Side-chain preferences of a nanobody against a YlbF family regulator

A helix-borne tyrosine marks the modelled binding site on the target, a YlbF family regulator from a Clostridiales bacterium, offering both a ring to pack against and a hydroxyl for hydrogen bonding. All structures and binding effects described here come from computation rather than measurement.

The target sequence is: MPEEKTTETAILQMAGSLGRLIREDERYAKLTAAQNAYREDEELNRLIAEYNAQQTALSAAYAEKDRDNDAIRSIDARINTLYMEITENENYKNYVEAKELFDALISEVNDEIMFNITGEYPHHCGGECSGCSGCG

The starting nanobody is: QVKLQESGGGLVQPGESLTLSCAVSVRLSSLSSVGWYRQAPGKQREMVASIELQILTRYLDSVKGRFTVSRDNTKNTVKLQMNSLKPEDTAIYYCNARRSRGGSSYDYWGQGTQVTVSS

Co-folded model of the target and the binder:
Amino acid sequence: MPEEKTTETAILQMAGSLGRLIREDERYAKLTAAQNAYREDEELNRLIAEYNAQQTALSAAYAEKDRDNDAIRSIDARINTLYMEITENENYKNYVEAKELFDALISEVNDEIMFNITGEYPHHCGGECSGCSGCG
Amino acid sequence: QVKLQESGGGLVQPGESLTLSCAVSVRLSSLSSVGWYRQAPGKQREMVASIELQILTRYLDSVKGRFTVSRDNTKNTVKLQMNSLKPEDTAIYYCNARRSRGGSSYDYWGQGTQVTVSS
Repeated sequence: MPEEKTTETAILQMAGSLGRLIREDERYAKLTAAQNAYREDEELNRLIAEYNAQQTALSAAYAEKDRDNDAIRSIDARINTLYMEITENENYKNYVEAKELFDALISEVNDEIMFNITGEYPHHCGGECSGCSGCG
Repeated sequence: QVKLQESGGGLVQPGESLTLSCAVSVRLSSLSSVGWYRQAPGKQREMVASIELQILTRYLDSVKGRFTVSRDNTKNTVKLQMNSLKPEDTAIYYCNARRSRGGSSYDYWGQGTQVTVSS
């Protein structure tokens, strides 16, 4: 059995252990609960479905040779109203909050991995060029 | 940590179409938003189109109905379909990704791709 060929296996075993710890973290439980509430909110899902349909309708209205500017303004106004209703929905807001907290955990885990590879913690500021480079 | 690479820019005539593509080095579902900004000479960088939480698209007023942002979660790419291009759309277009960490958010940017609409 070629045990020394298992460096990849050891890395994957450690990654699996990390995943199990994250699964037990309360931030994951909160995210899972928020996802379930979001998925089961029929009114929220109806609003999102209409939002997407209205975006398609807006594109189609602009593609017509003889544009109907009143229809375009009406569709745009409806999109803005739907956006406000979706983003003010409590299940949507709870999902946003839970996802932010969970993503922060994942980001910290990734930073720790990179520190142990490179010796430096990554910076989390937007840069001018491609890729991540920190700025205050 | 997040690398973004744009492609698809170029020189076109007014009324023509162009598709920009952005390759993203992480799963799109790990980002709070992805999208496109542009910067014309002498102007500030402005949001053109974004996809918030993989759910809601938003657009700059002057491009509504002409531009469509989309994503492919399997290929980790974000696209901007630009139709009915006008000279005022001439700019460097930047792919953007935003990631949250606690109460803070961090922006990541690509190098940009030039779009020029001749007048």

Numbering is sequential along each chain and follows no antibody scheme. The tyrosine is target Tyr83, which meets Glu52, Leu56 and Arg58 of the binder's CDR2 loop. CDR1 reaches target Lys99, while CDR3 lies along target Glu100, Ala104 and Ser107. Each round edits the best binder so far, called the template.

Round 1 assesses Gln54 to Leu, Arg58 to Asn and Arg99 to Leu; the binder is predicted to fall far short of the template. No reliable pose emerges. Only Arg58 has a steady contact beforehand, with target Tyr83, so shortening it may contribute.

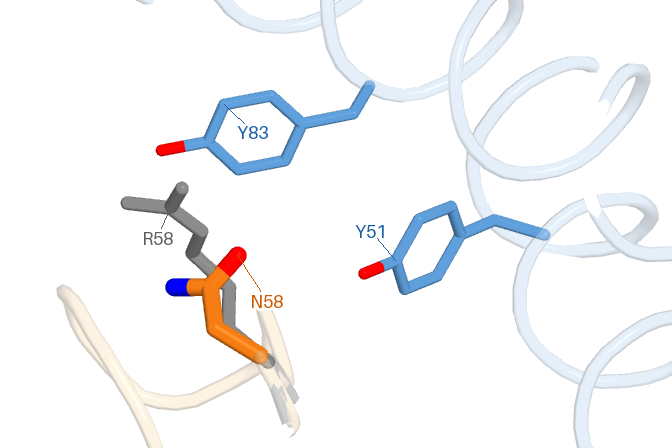
Arg58 to Asn, overlaid on the template's pose, with the old side chain gray, the new one orange, and target Tyr51 and Tyr83 blue. Each close-up shows one of several predicted models, with close polar atoms joined by dashes; the text goes by what most predictions agree on, which may be fewer bonds.

In round 2, the Ser30 to Gly and Ser100 to Gly mutant is expected to bind much as the template does, and is not adopted. Position 30 stays marginal, while packing fades between position 100 and target Glu100, and between binder Arg101 and target Ser107. Neither serine appears essential here.

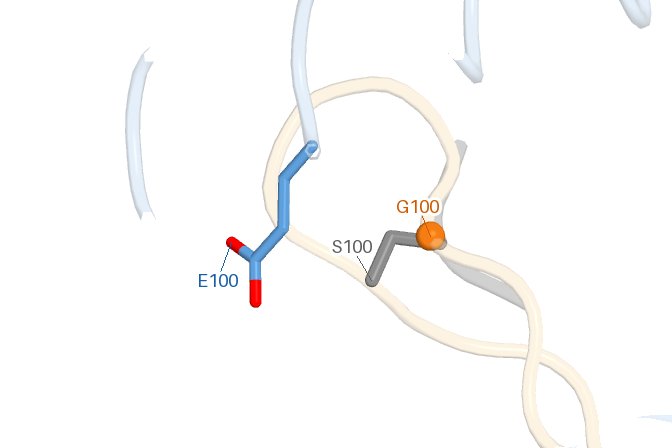
Ser100 to Gly, beside target Glu100.

Round 3 concerns Ser30 to Arg, Arg58 to Met and Gly102 to Asp: predicted binding worsens greatly. The variant cannot be placed with confidence. Arg58's packing against target Tyr83 is again at stake, and Asp102 might repel target Glu100, but neither cause is isolated.

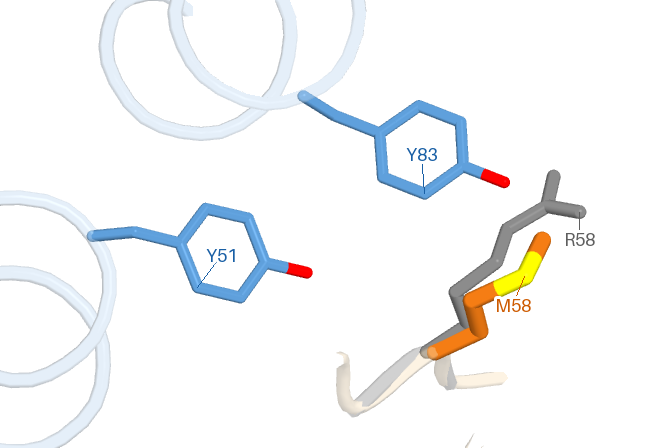
Arg58 to Met, overlaid on the template's pose near target Tyr51 and Tyr83.

With Ser30 to Glu, Arg99 to Leu and Arg101 to Trp in round 4, the modelled hold is looser than the template's. Arg101 rests against target Ala104 and Ser107, whereas the bulky tryptophan only grazes target Phe102 and Ile106. The binder shifts, gaining hydrogen bonds elsewhere but breaking the one from its Glu52 to target Tyr83.

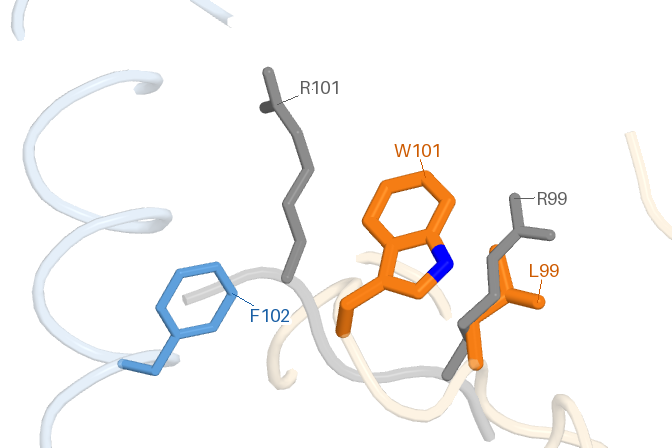
Arg101 to Trp and Arg99 to Leu near target Phe102, with the old binder overlaid on the new pose.

The round 5 variant, Leu56 to Arg with Ser100 to His, is predicted to bind less avidly than the template. Leu56 nestles among target Tyr51, Tyr83, Ile86 and Tyr92, a setting that probably disfavors a charge. The binder adopts a different pose, with Arg56 hydrogen-bonding to target Asn45 and His100 to target Tyr51.

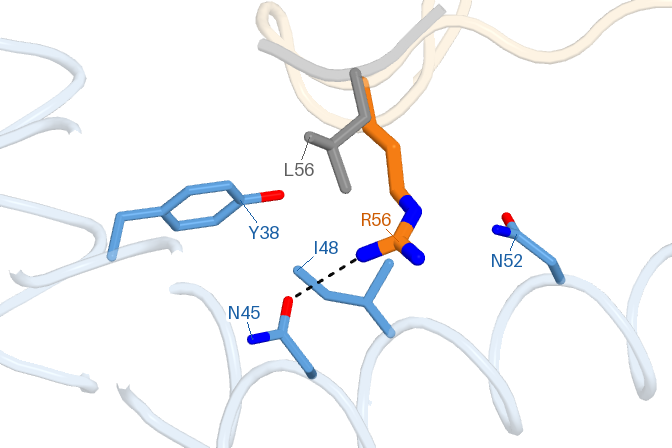
Leu56 to Arg near target Tyr38, Asn45, Ile48 and Asn52, with the old binder overlaid on the new pose.

Round 6 brings Ser30 to Arg and Leu53 to Phe, and one would expect far tighter binding than the template's. Position 53 keeps target Val96 and trades Lys99 for Glu100, while the backbone of binder Gly102 gains a hydrogen bond to target Glu108. Arg30 approaches the like charge of target Lys99, so the broader aromatic surface is the more plausible benefit, although the edits are not separated. Both enter the template.

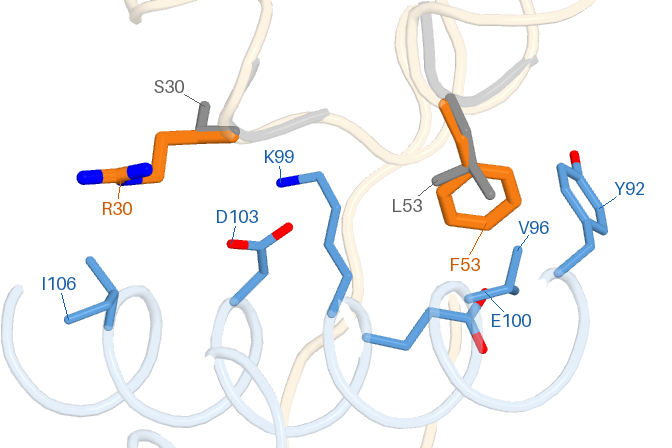
Leu53 to Phe and Ser30 to Arg, with target Val96, Lys99, Glu100 and Asp103.

Round 7 assesses Gln54 to Arg, Thr57 to Ile and Ser100 to Arg; the binder is predicted to underperform the new template badly. Isoleucine lacks the hydroxyl that Thr57 offers target Gln55, and arginine could crowd target Glu100 and Ala104. Without a dependable pose, both explanations remain conjecture.

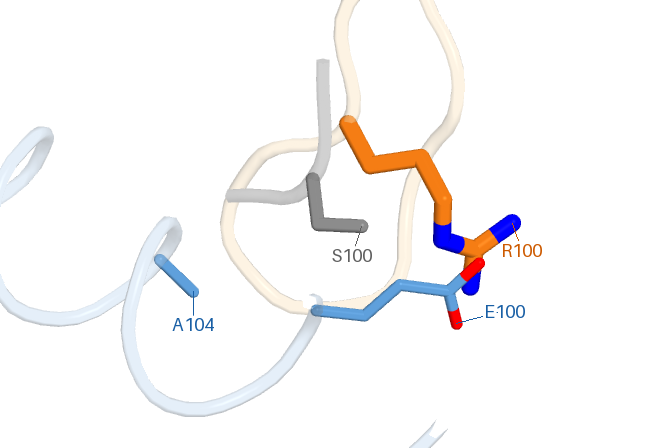
Ser100 to Arg, beside target Glu100 and Ala104.

In round 8, the Leu31 to Phe, Ser32 to Asp and Asp107 to Glu mutant is expected to bind far less avidly than the template. None of the original residues has a firm target contact and the new pose is uncertain, so contacts leave this unexplained.

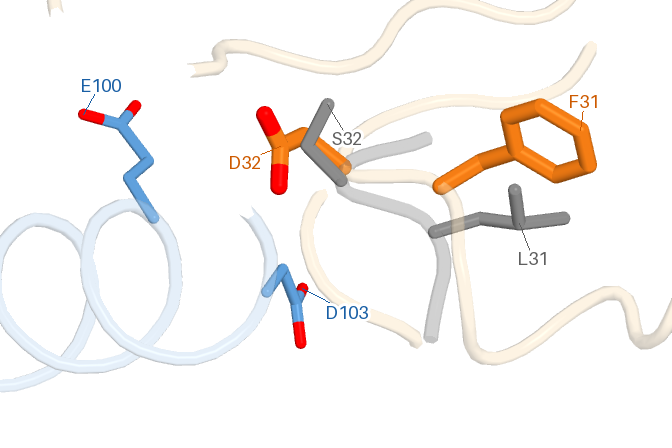
Ser32 to Asp and Leu31 to Phe, with target Glu100 and Asp103.

Round 9 concerns Ser29 to Asp, Arg99 to Lys and Arg101 to Gln: predicted binding improves. Positions 29 and 99 keep their contacts. Gln101 replaces a salt bridge to target Asp111 with hydrogen bonds to Ser107 and Asp111, and also lies against target Glu108 and His124. A compact amide may fit this polar patch better, though its contribution is not isolated. All three edits join the template.

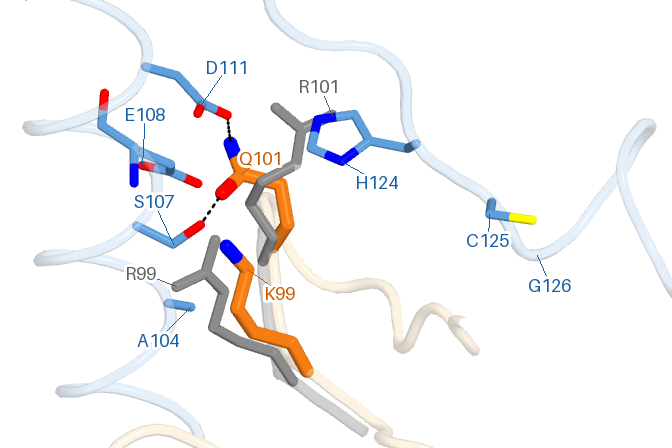
Arg101 to Gln and Arg99 to Lys, with target Ser107, Glu108, Asp111 and His124.

With Phe53 to Leu, Gly102 to Leu and Tyr106 to Leu in round 10, the computed hold is much looser than the template's. Leu53 returns from target Glu100 to Lys99, and position 102 loses its backbone hydrogen bond to target Glu108, perhaps because that geometry needs glycine. Leu106 keeps target His124 but not Cys125 or Gly126.

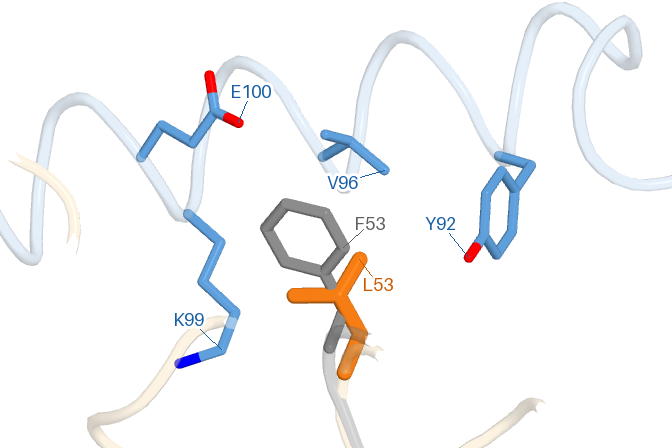
Phe53 to Leu, with target Tyr92, Val96, Lys99 and Glu100.

The round 11 variant, Tyr59 to Phe, Tyr106 to Asn and Tyr108 to Gly, is predicted to bind less avidly than the template. Phe59 still meets target Gln55, but positions 106 and 108 let go of the target's loop around His124 and Cys135. The pose shifts and binder Gln101 loses its bond to target Asp111, suggesting that the rings steady CDR3.

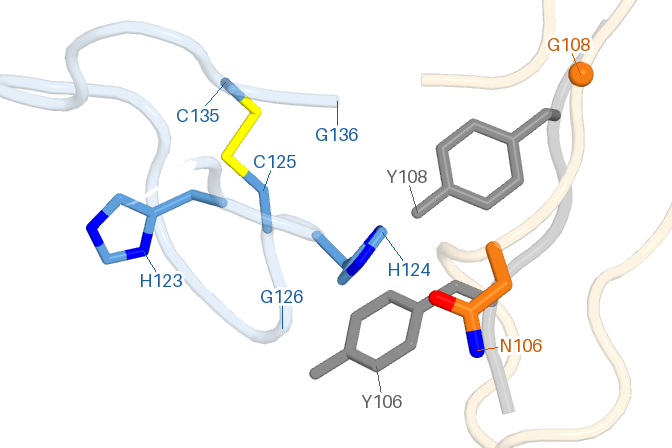
Tyr106 to Asn and Tyr108 to Gly, with target His124, Cys125, Cys135 and Gly136.

Round 12 brings Arg30 to Ile and Ile55 to Phe, and one would expect far weaker binding than the template's. Position 30 remains peripheral. Ile55 fits among target Tyr38, Ile48, Tyr92 and Tyr95, but phenylalanine retains only Tyr38 as the binder shifts, so shape seems to matter alongside hydrophobicity.

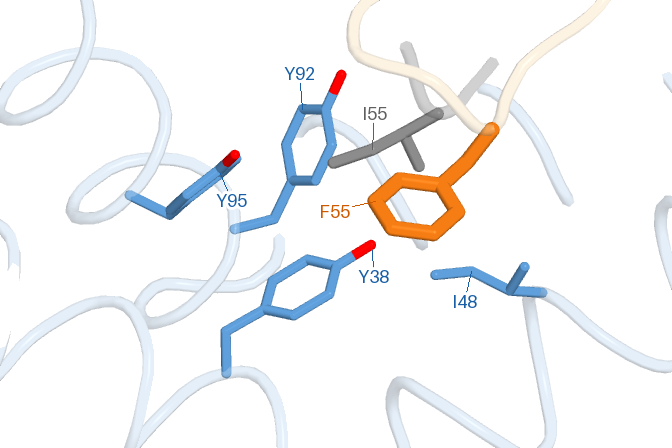
Ile55 to Phe, with target Tyr38, Ile48, Tyr92 and Tyr95.

Round 13 assesses Phe53 to Arg and Ser100 to Arg; the binder is predicted to trail the template by a wide margin. Arg100 forms a salt bridge with target Glu100. However, Arg53 now leans on target Tyr92, which binder Ile55 and Leu56 both lose, and the disturbed hydrophobic packing probably outweighs the new charge pair.

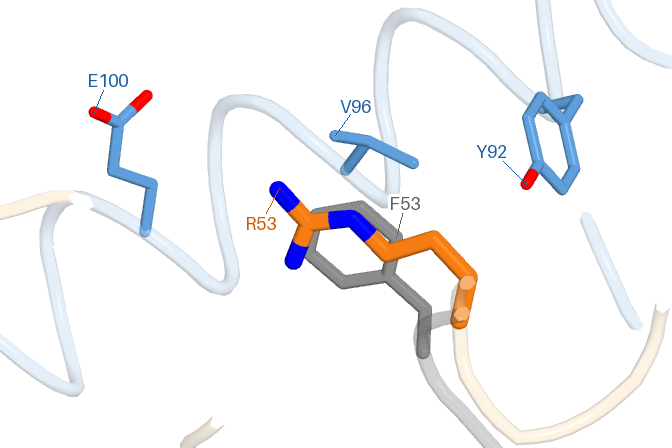
Phe53 to Arg, with target Tyr92, Val96 and Glu100.

In round 14, the Glu52 to Tyr, Phe53 to Met and Ile55 to Trp mutant is expected to bind much less avidly than the template. No credible pose is found. The edits remove a hydrogen-bond partner of target Tyr83 and the ring against target Val96, and tryptophan may overfill Ile55's niche.

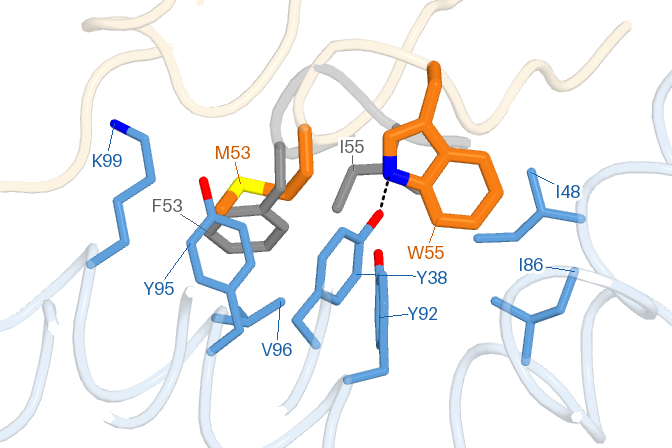
Ile55 to Trp and Phe53 to Met, with target Tyr38, Ile48, Tyr92, Tyr95 and Val96.

Round 15 concerns Asp29 to Arg and Leu56 to Ser: predicted binding worsens sharply, and the binder's placement is uncertain. Serine is presumably too small and polar to replace leucine among the target's tyrosines, while Arg29 could bring a like charge near target Lys99.

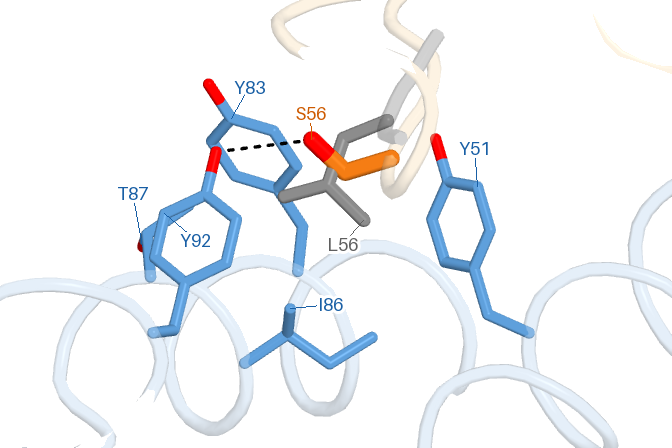
Leu56 to Ser, with target Tyr51, Tyr83, Ile86 and Tyr92.

With Ser32 to Glu, Arg58 to Gly and Tyr106 to Lys in round 16, the modelled hold is far looser than the template's. The edits take away the side chain lying on target Tyr83 and the ring lying on target His124, but no trustworthy pose shows which matters more.

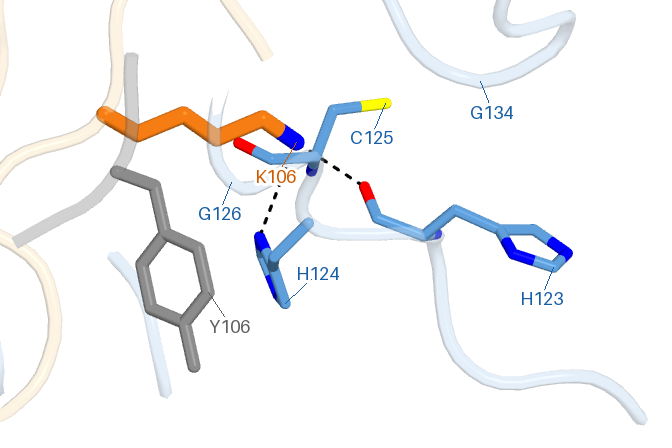
Tyr106 to Lys, with target His124, Cys125 and Gly126.

The best design overall is that of round 9, predicted to bind far better than the start. It carries Ser29 to Asp, Ser30 to Arg, Leu53 to Phe, Arg99 to Lys and Arg101 to Gln.

Its sequence is: QVKLQESGGGLVQPGESLTLSCAVSVRLDRLSSVGWYRQAPGKQREMVASIEFQILTRYLDSVKGRFTVSRDNTKNTVKLQMNSLKPEDTAIYYCNARKSQGGSSYDYWGQGTQVTVSS

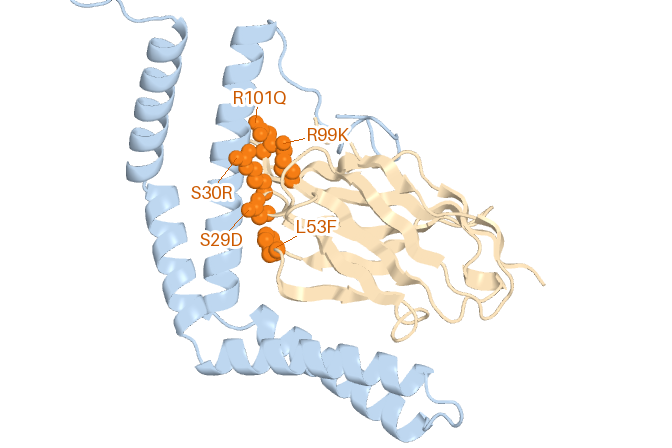
The final complex, with the target pale blue, the binder pale orange and the side chains that differ from the start as orange spheres.

Although the evidence comes from combined edits, the predictions favor a closely fitted hydrophobic CDR2: an aromatic ring at 53 against target Val96, and medium aliphatic side chains at 55 and 56 among the target's tyrosines. Around this core they favor keeping Glu52 and Arg58 beside target Tyr83, and Thr57 beside target Gln55. In CDR3 they favor a neutral amide at 101 for target Ser107 and Asp111, glycine at 102, and tyrosines at 106 and 108 against the target's His124 loop. They argue against charge at 53 or 56, large rings at 55 or 101, and stripping CDR3 of its aromatic contacts.